# Designing a minibinder for CcmA

The target is the cytochrome c biogenesis ATP-binding export protein CcmA from Sphingomonadales.

Target sequence: MEGARLAAHDIACRRGDRLLFAGLSFALGSGEALQIVGANGTGKSSLLRILAGLLRPYAGTVERDGAIALLDGNLPLDAHLPLGKALDFWARLDGVPLAAEPALADVPVRFLSTGQRKRAAVVQSHPREGGVWLLDEPLNGLDTGAVEALQARVSDHCARGGIAVIASHQPFTLDGLKRIDLAEFAA

Starting binder: MSEEEVDKVIEKLFKGFRPPKEKLVEIAKGLGKGKRLKLRNIMIEFGLDFENNPREFAKKLLEL

The two are predicted to dock like this:
Amino acid sequence: MEGARLAAHDIACRRGDRLLFAGLSFALGSGEALQIVGANGTGKSSLLRILAGLLRPYAGTVERDGAIALLDGNLPLDAHLPLGKALDFWARLDGVPLAAEPALADVPVRFLSTGQRKRAAVVQSHPREGGVWLLDEPLNGLDTGAVEALQARVSDHCARGGIAVIASHQPFTLDGLKRIDLAEFAA
Amino acid sequence: MSEEEVDKVIEKLFKGFRPPKEKLVEIAKGLGKGKRLKLRNIMIEFGLDFENNPREFAKKLLEL
Repeated sequence: MEGARLAAHDIACRRGDRLLFAGLSFALGSGEALQIVGANGTGKSSLLRILAGLLRPYAGTVERDGAIALLDGNLPLDAHLPLGKALDFWARLDGVPLAAEPALADVPVRFLSTGQRKRAAVVQSHPREGGVWLLDEPLNGLDTGAVEALQARVSDHCARGGIAVIASHQPFTLDGLKRIDLAEFAA
Repeated sequence: MSEEEVDKVIEKLFKGFRPPKEKLVEIAKGLGKGKRLKLRNIMIEFGLDFENNPREFAKKLLEL
């Protein structure tokens, strides 16, 4: 998927009276990935929302080329359905294969751990034509096997020409991963 | 957009015995990829309780 691009030009972010960060610039092309590092409260989630177009930056601009997906586990899943059936609705709506979770398919969603539900929602949410993935604390709540699986999916996405931006305070393992510490841009 | 257009969408989607979710899947099958992604984003925005907000949901569908 060539042609994906994401660029931030002098982004500033304000929440209420507090300026969280300012002067943030970066550019990512096809196949590139960036980890946004920082403690809670530094504006990582707000930055992802600015990049997704869900929050207007206080200053600066964002250039987006390609589809953008915010992968934070927000895919609504009916709590009373078995996981397989809850995911099947989204697969049919999107016209894509159901992402297999065979060990959990018969478990009602309400009985899943936060990590199990989050992993399933993230896995089912991928765009088919590549694009920009914005992952908000994607490792939180995942066991070691799930972490490895997610990192492999992101690696495969980038290998196909996609872009990934990962907001995470935890180490994320990916070849060629660029890193920005958001604290360096704190106001 | 007129109340008549909104009323027609509400009737088509929510009236009758077929579940609205199944009607939405059939609508999605008839859409090109761009509009299918837009429908997906509307569904994520409203969540599984879209049936509790039929007029606002219908207004969003008219934007497809």

Every structure and binding verdict here is a computed prediction, not a measurement.

## Round 1

Q: What do L24I and V25L, in helix 2 of the starting binder, do to affinity for the target?

A: They leave predicted affinity about the same, so the starting design remains the baseline. Binder position 24 only grazes target L93 with either side chain. V25 rests against target F89 and R92, and the longer leucine also reaches L93. Elsewhere, binder R40 gains contact with L93, while binder R36 loses a hydrogen bond to the R92 backbone. These modest hydrophobic replacements appear tolerated, without net benefit.

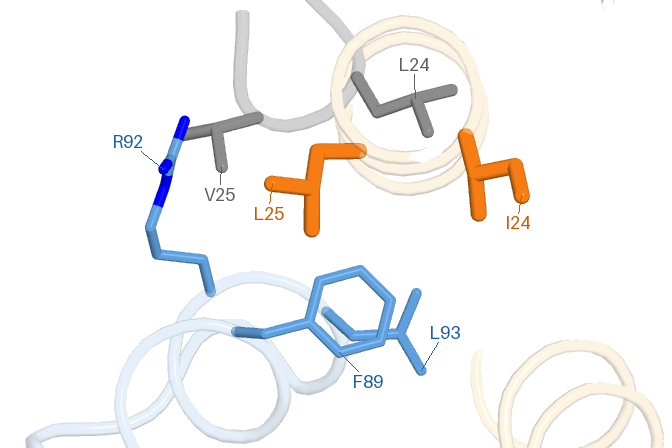
L24I and V25L near target F89, R92 and L93, with old side chains gray, new ones orange and target residues blue. In every panel, a dashed line is a polar contact in that particular model; some don't hold up in repeat predictions, and the text doesn't count them.

## Round 2

Q: If K21R and G47W were the only differences from the baseline, would binding stay the same?

A: No, it is predicted to decrease. In helix 2, R21 keeps the lysine's contact with target F89 and adds a salt bridge to D78. Binder loop residue G47 merely brushes target P76, whereas tryptophan lies against P76, F89 and W90. However, binder R36 loses its hydrogen bonds to the target backbone at R92 and L93, and binder L48 leaves D78. Those losses may outweigh the gains.

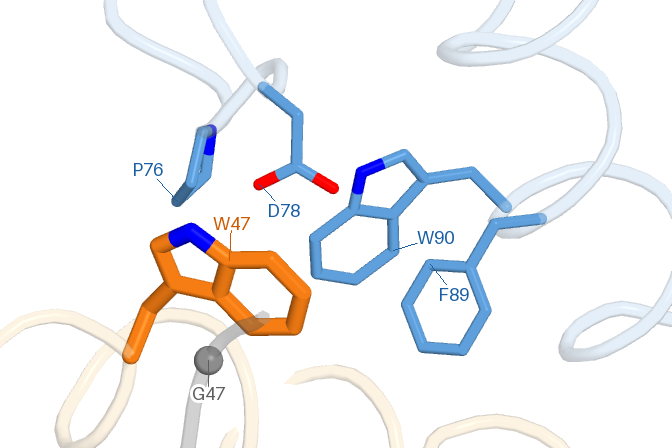
G47W beside target P76, D78, F89 and W90.

## Round 3

Q: Do K33M and R36E give the target a stronger partner than the baseline?

A: No, a far weaker one is predicted. Both sit in helix 3, where K33 forms a salt bridge with target E129, and R36 touches target D94 and hydrogen-bonds to the R92 and L93 backbone. The variant cannot be placed reliably, so its contacts are unknown. Removing two positive charges and adding a negative one plausibly suits this acidic patch poorly.

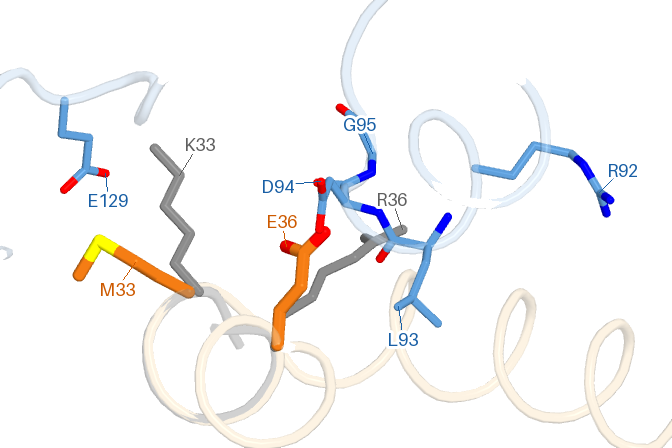
R36E and K33M laid onto the baseline pose, near target R92, L93, D94 and E129.

## Round 4

Q: Which tag fits the variant with K33G and R40N: better, worse or tie?

A: Worse, by a large predicted margin. In the baseline, these helix 3 residues form salt bridges, K33 with target E129 and R40 with target D94. No dependable binding arrangement emerges for the variant. Neither new residue is charged, and glycine can loosen a helix, so either replacement could be responsible.

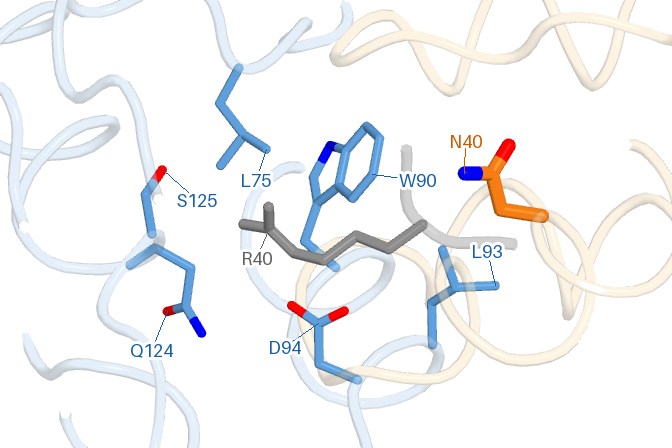
R40N overlaid on the baseline pose, among target W90, L93, D94 and S125.

## Round 5

Q: How do K21F and K33H affect affinity?

A: They reduce predicted affinity. Phenylalanine at binder position 21 touches target F89, as lysine does. H33 gives up the salt bridge to target E129 and instead meets A67 and I68, hydrogen-bonding to the I68 backbone. Binder R40 also gains a hydrogen bond to the backbone of target L70. The new contacts bring no net gain, perhaps because a charge pair is lost.

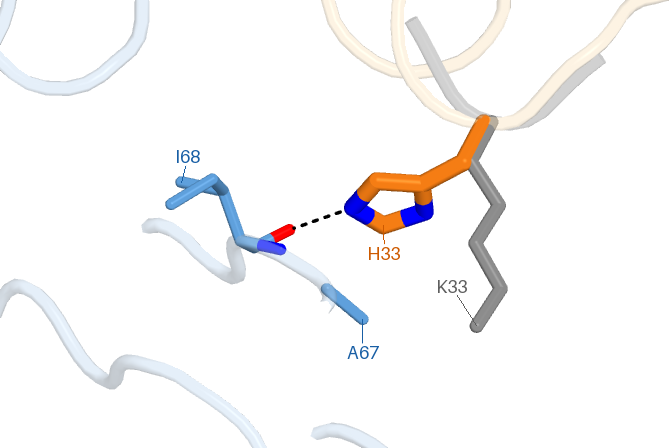
K33H near target A67 and I68, with the old binder laid onto the new pose.

## Round 6

Q: With G34F and N41E as the only changes, would binding match the baseline's?

A: No, it is predicted to increase, and both replacements carry forward into the new baseline. Neither original helix 3 residue has a steady target contact. Now F34 lies against target G53 and L54, while E41 reaches target L54 and L70 and forms a salt bridge with R49. The larger side chains seem to extend the interface over a hydrophobic patch, though their contributions cannot be separated.

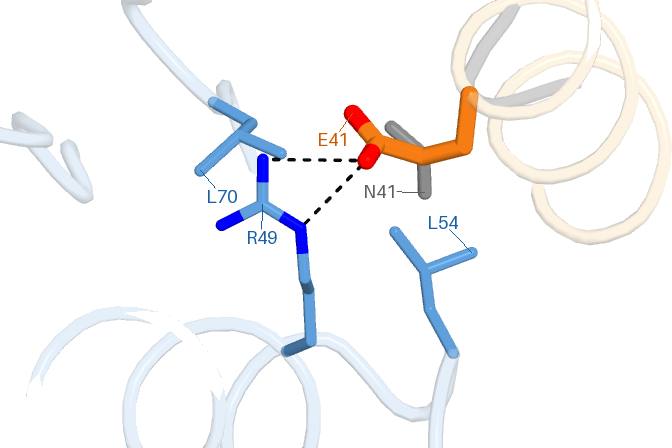
N41E with target R49, L54 and L70, the old binder superimposed on the new pose.

## Round 7

Q: Would I44K and L48I make a stronger partner for the target?

A: No, the modelled partner is much weaker and has no trustworthy placement. In the baseline, helix 3 residue I44 nestles against target L75 and W90, and loop residue L48 against target P76, L77 and D78. Lysine would bring a charge into a greasy site, which is probably costly. Isoleucine branches closer to the backbone than leucine and may fit differently.

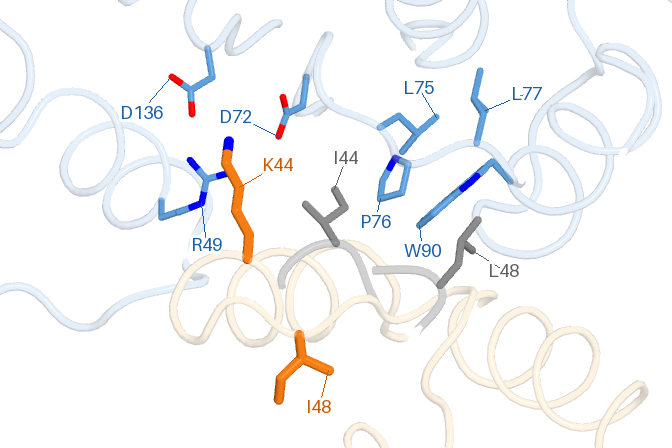
I44K and L48I placed on the baseline pose, near target L75, P76, L77 and W90.

## Round 8

Q: Is the variant with F34G and L48G better, worse or tied?

A: Far worse in the prediction. Returning binder position 34 to glycine removes its contacts with target G53 and L54. G48 only skims target P76, where leucine covers P76, L77 and D78. Binder R36 also loses its hydrogen bonds to the target backbone, and binder R40 its packing against target D94. Stripping away both hydrophobic side chains seems to loosen the wider interface.

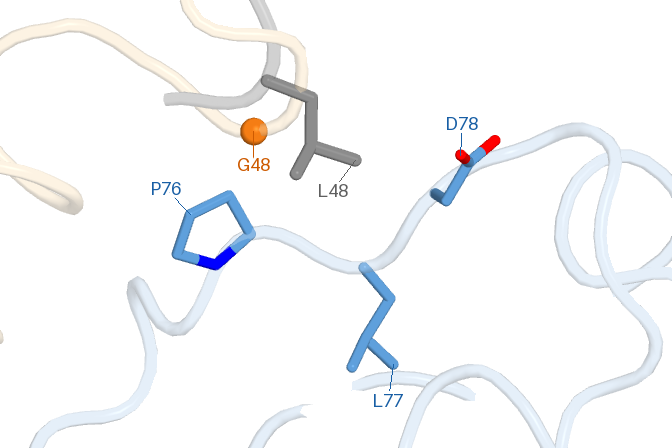
L48G opposite target P76, L77 and D78.

## Round 9

Q: What happens to affinity with L39I and E41D?

A: Computed affinity falls sharply, and the variant's position on the target is uncertain. In the baseline's helix 3, L39 touches target L93, while E41 pairs with target R49 and leans on L54 and L70. Aspartate keeps the charge but is one carbon shorter, so it may lack the reach. The altered branching at position 39 could also contribute.

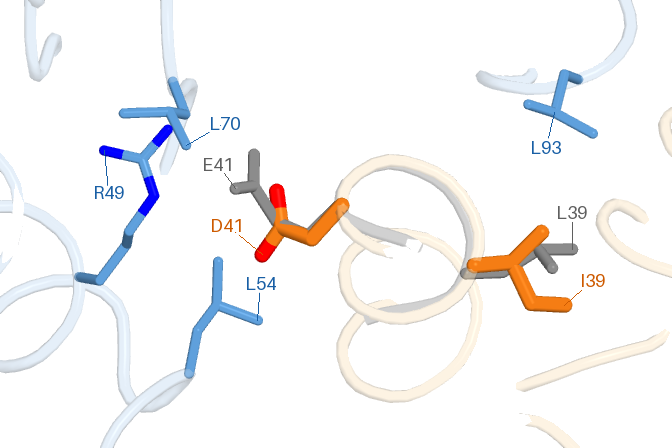
E41D and L39I laid onto the baseline pose, with target R49, L54, L70 and L93.

## Round 10

Q: If only K21V and L48H were introduced, would binding hold steady?

A: No, it is expected to drop steeply. Binder K21 ordinarily lies along target F89, and binder L48 along the target loop from P76 to D78. With no reliable complex for the variant, explanations are tentative: valine may be too short for the first role, and histidine too polar for the second.

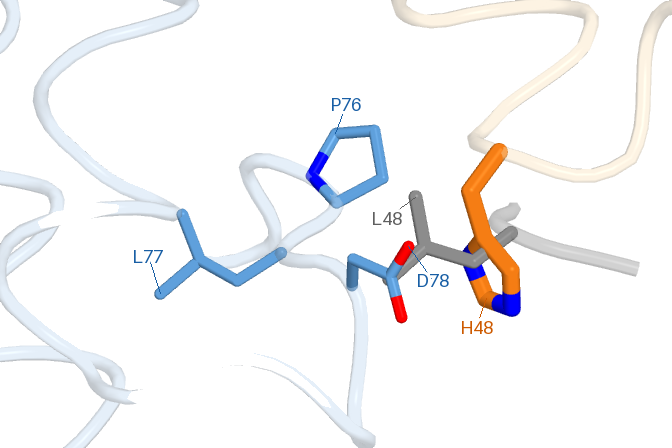
L48H with target P76, L77 and D78.

## Round 11

Q: Does the target gain a stronger partner from A28G and I44V?

A: No, a much weaker one is predicted. In helix 2, losing the methyl group of A28 ends its contact with target L93. In helix 3, the smaller V44 keeps target W90 but trades L75 for P76. Binder R36 loses its hydrogen bonds to the target backbone, and binder K38 parts from target L54. Each replacement removes just one carbon, suggesting a close fit at one or both sites.

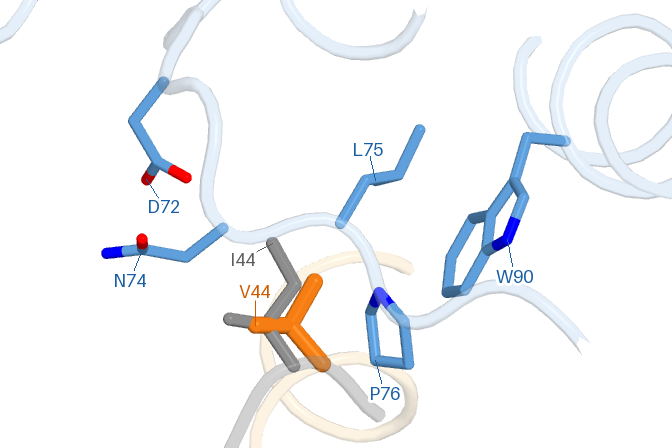
I44V among target L75, P76 and W90.

## Round 12

Q: Better, worse or tie: where do V25Q and K38W land?

A: Much worse, as computed, with no convincing docked arrangement. In the baseline, V25 in helix 2 meets target F89 and R92, and K38 in helix 3 meets target L54. Glutamine puts a polar amide at a site that accepts valine or leucine, and tryptophan may be too bulky at position 38. Either could account for the drop.

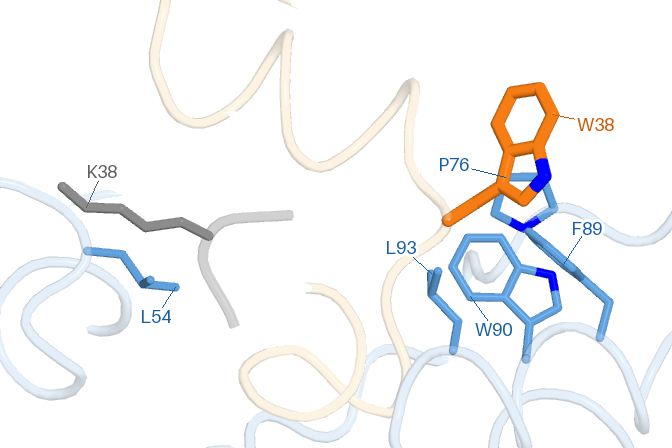
K38W overlaid on the baseline pose, with target L54, P76, F89, W90 and L93.

## Round 13

Q: What do K21Q and F34E do to affinity?

A: They lower it in the prediction. Binder Q21 preserves the contact with target F89, but E34 finds no steady partner, whereas phenylalanine covers target G53 and L54. Binder R40 also stops packing against target D94. Together with round 8, this suggests that position 34 benefits from a sizeable nonpolar side chain.

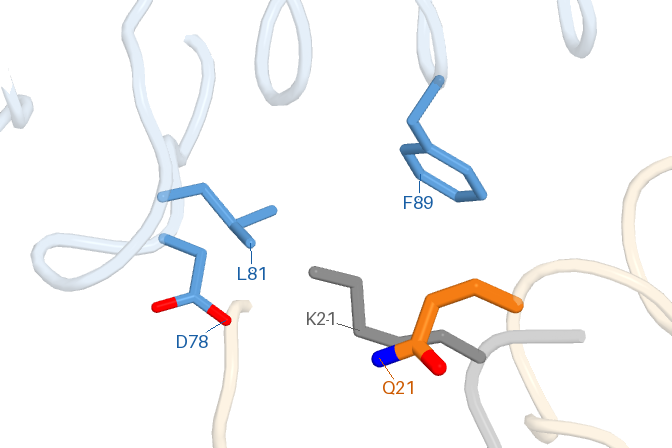
K21Q near target D78, L81 and F89.

## Round 14

Q: Were K33R and R40M the only differences, would binding be unchanged?

A: No, modelled binding decreases greatly, and the variant has no credible placement. Binder K33 lacks a steady contact in this baseline, and arginine retains its charge. Binder R40, however, forms a salt bridge with target D94 and hydrogen bonds with S125 and the L70 backbone. Methionine cannot reproduce that polar network, making R40M the likelier cause, though it is not tested alone.

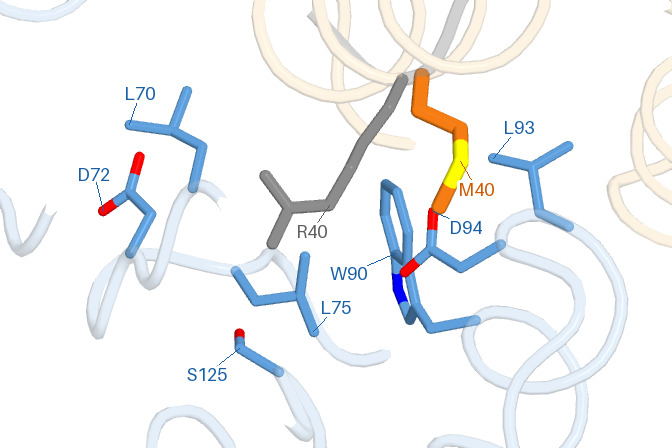
R40M placed on the baseline pose, among target L70, W90, D94 and S125.

## Round 15

Q: Do K38R and L48I offer the target a stronger partner?

A: No, a far weaker one is expected. The baseline has K38 against target L54 and L48 against target P76, L77 and D78. The variant's contacts are too uncertain to explain why such conservative replacements cost so much. L48I also appears in round 7, which casts suspicion on it without isolating it.

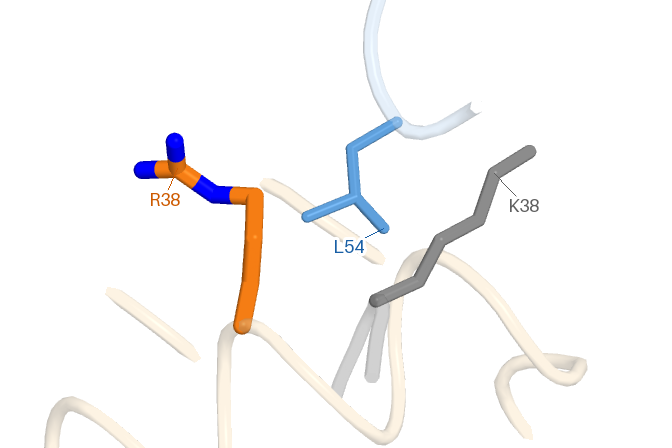
K38R laid onto the baseline pose beside target L54.

## Round 16

Q: How should the variant with L37V and L48V be tagged: better, worse or tie?

A: Worse, by prediction. In helix 3, V37 retains leucine's contact with target L54. In the binder loop, V48 keeps target P76 and D78 but misses L77. Binder I44 gains target P76, while binder F34 loses target G53. The shorter side chains may fill the interface less completely.

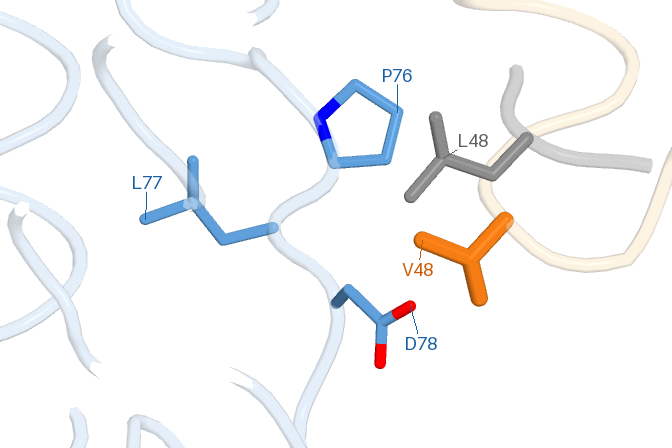
L48V alongside target P76, L77 and D78.

## Round 17

Q: What effect do E41Q and G47Q have on affinity?

A: They raise predicted affinity, and both join the baseline. Binder Q41 loses the salt bridge to target R49 but still rests on L54 and L70, suggesting that length matters more here than charge. G47 grazes target P76, and Q47 only brushes P76 and N74.

Packing also shifts nearby. Binder L37 gains target L70, binder I44 gains P76 and binder L48 gains W90, while binder L39 and M43 both leave target L93. This resettling may explain the improvement, but neither replacement can be credited alone.

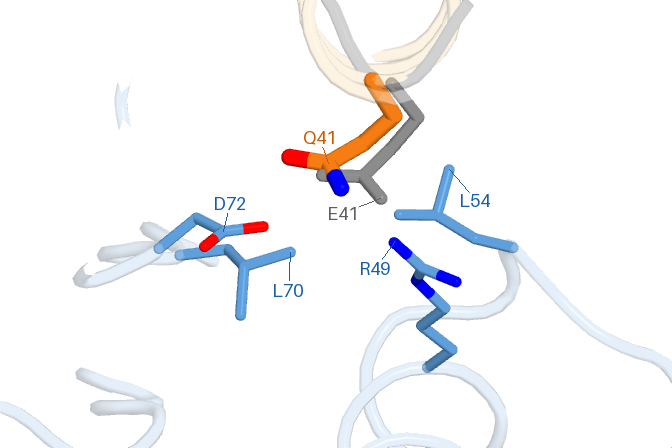
E41Q near target R49, L54, L70 and D72.

## Round 18

Q: If Q41F and E45Y were the only departures from the baseline, would binding remain the same?

A: No, a large decrease is predicted. Binder F41 keeps target L54 but exchanges L70 for R49 and L55. Further along helix 3, E45 has no steady contact, whereas tyrosine touches target L55 and hydrogen-bonds to S46. Meanwhile, binder L48 loses target L77 and D78. The two rings may win their contacts by pulling the binder out of a better fit.

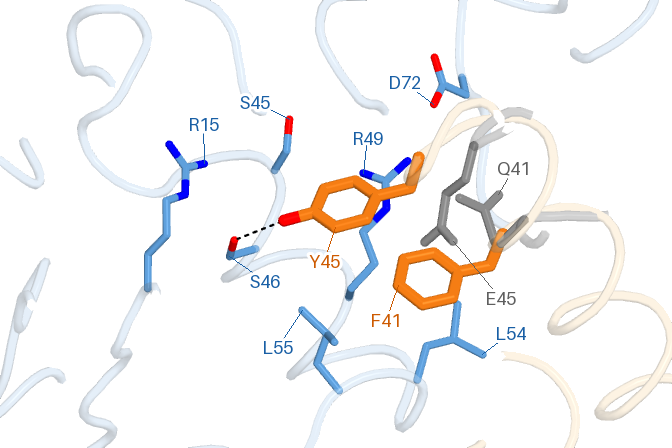
Q41F and E45Y with target S46, R49, L54 and L55.

## The resulting design

The best design overall comes from round 17. It carries G34F, N41Q (by way of glutamate) and G47Q, has a confidently modelled interface, and is predicted to bind far better than the start.

Final binder: MSEEEVDKVIEKLFKGFRPPKEKLVEIAKGLGKFKRLKLRQIMIEFQLDFENNPREFAKKLLEL

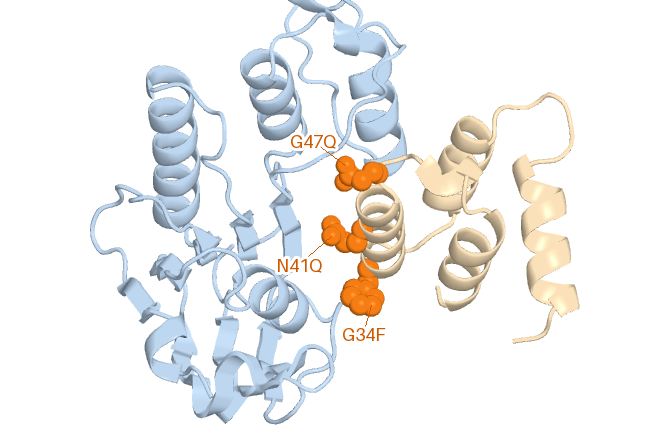
The final complex, with the target pale blue, the binder pale orange and side chains that differ from the start as orange spheres.

## What CcmA wants from a binder

Because replacements come in pairs, preferences at single positions are inferences. The predictions favor a hydrophobic center, with binder V25, A28, M43 and I44 covering target F89, W90, L93 and L75. They also favor leucine at binder position 48, against the target loop from P76 to D78. Extending the interface toward target G53, L54 and L70 appears helpful, using phenylalanine at binder position 34 and glutamine or glutamate at 41, supported by binder L37 and K38.

Around that center, the predictions favor arginine at binder position 36 for the target backbone at R92 and L93, and at 40 for target D94 and S125. Binder K21, E22 and K33 supply complementary charges for target D78, R92 and E129, respectively.

The predictions disfavor variants that remove those arginines, put a charge at binder position 34 or 44, trim 28 and 44, reshape 48, or place aromatic rings at 41 and 45. They tend to reward added contacts when the existing hydrogen bonds and loop packing survive.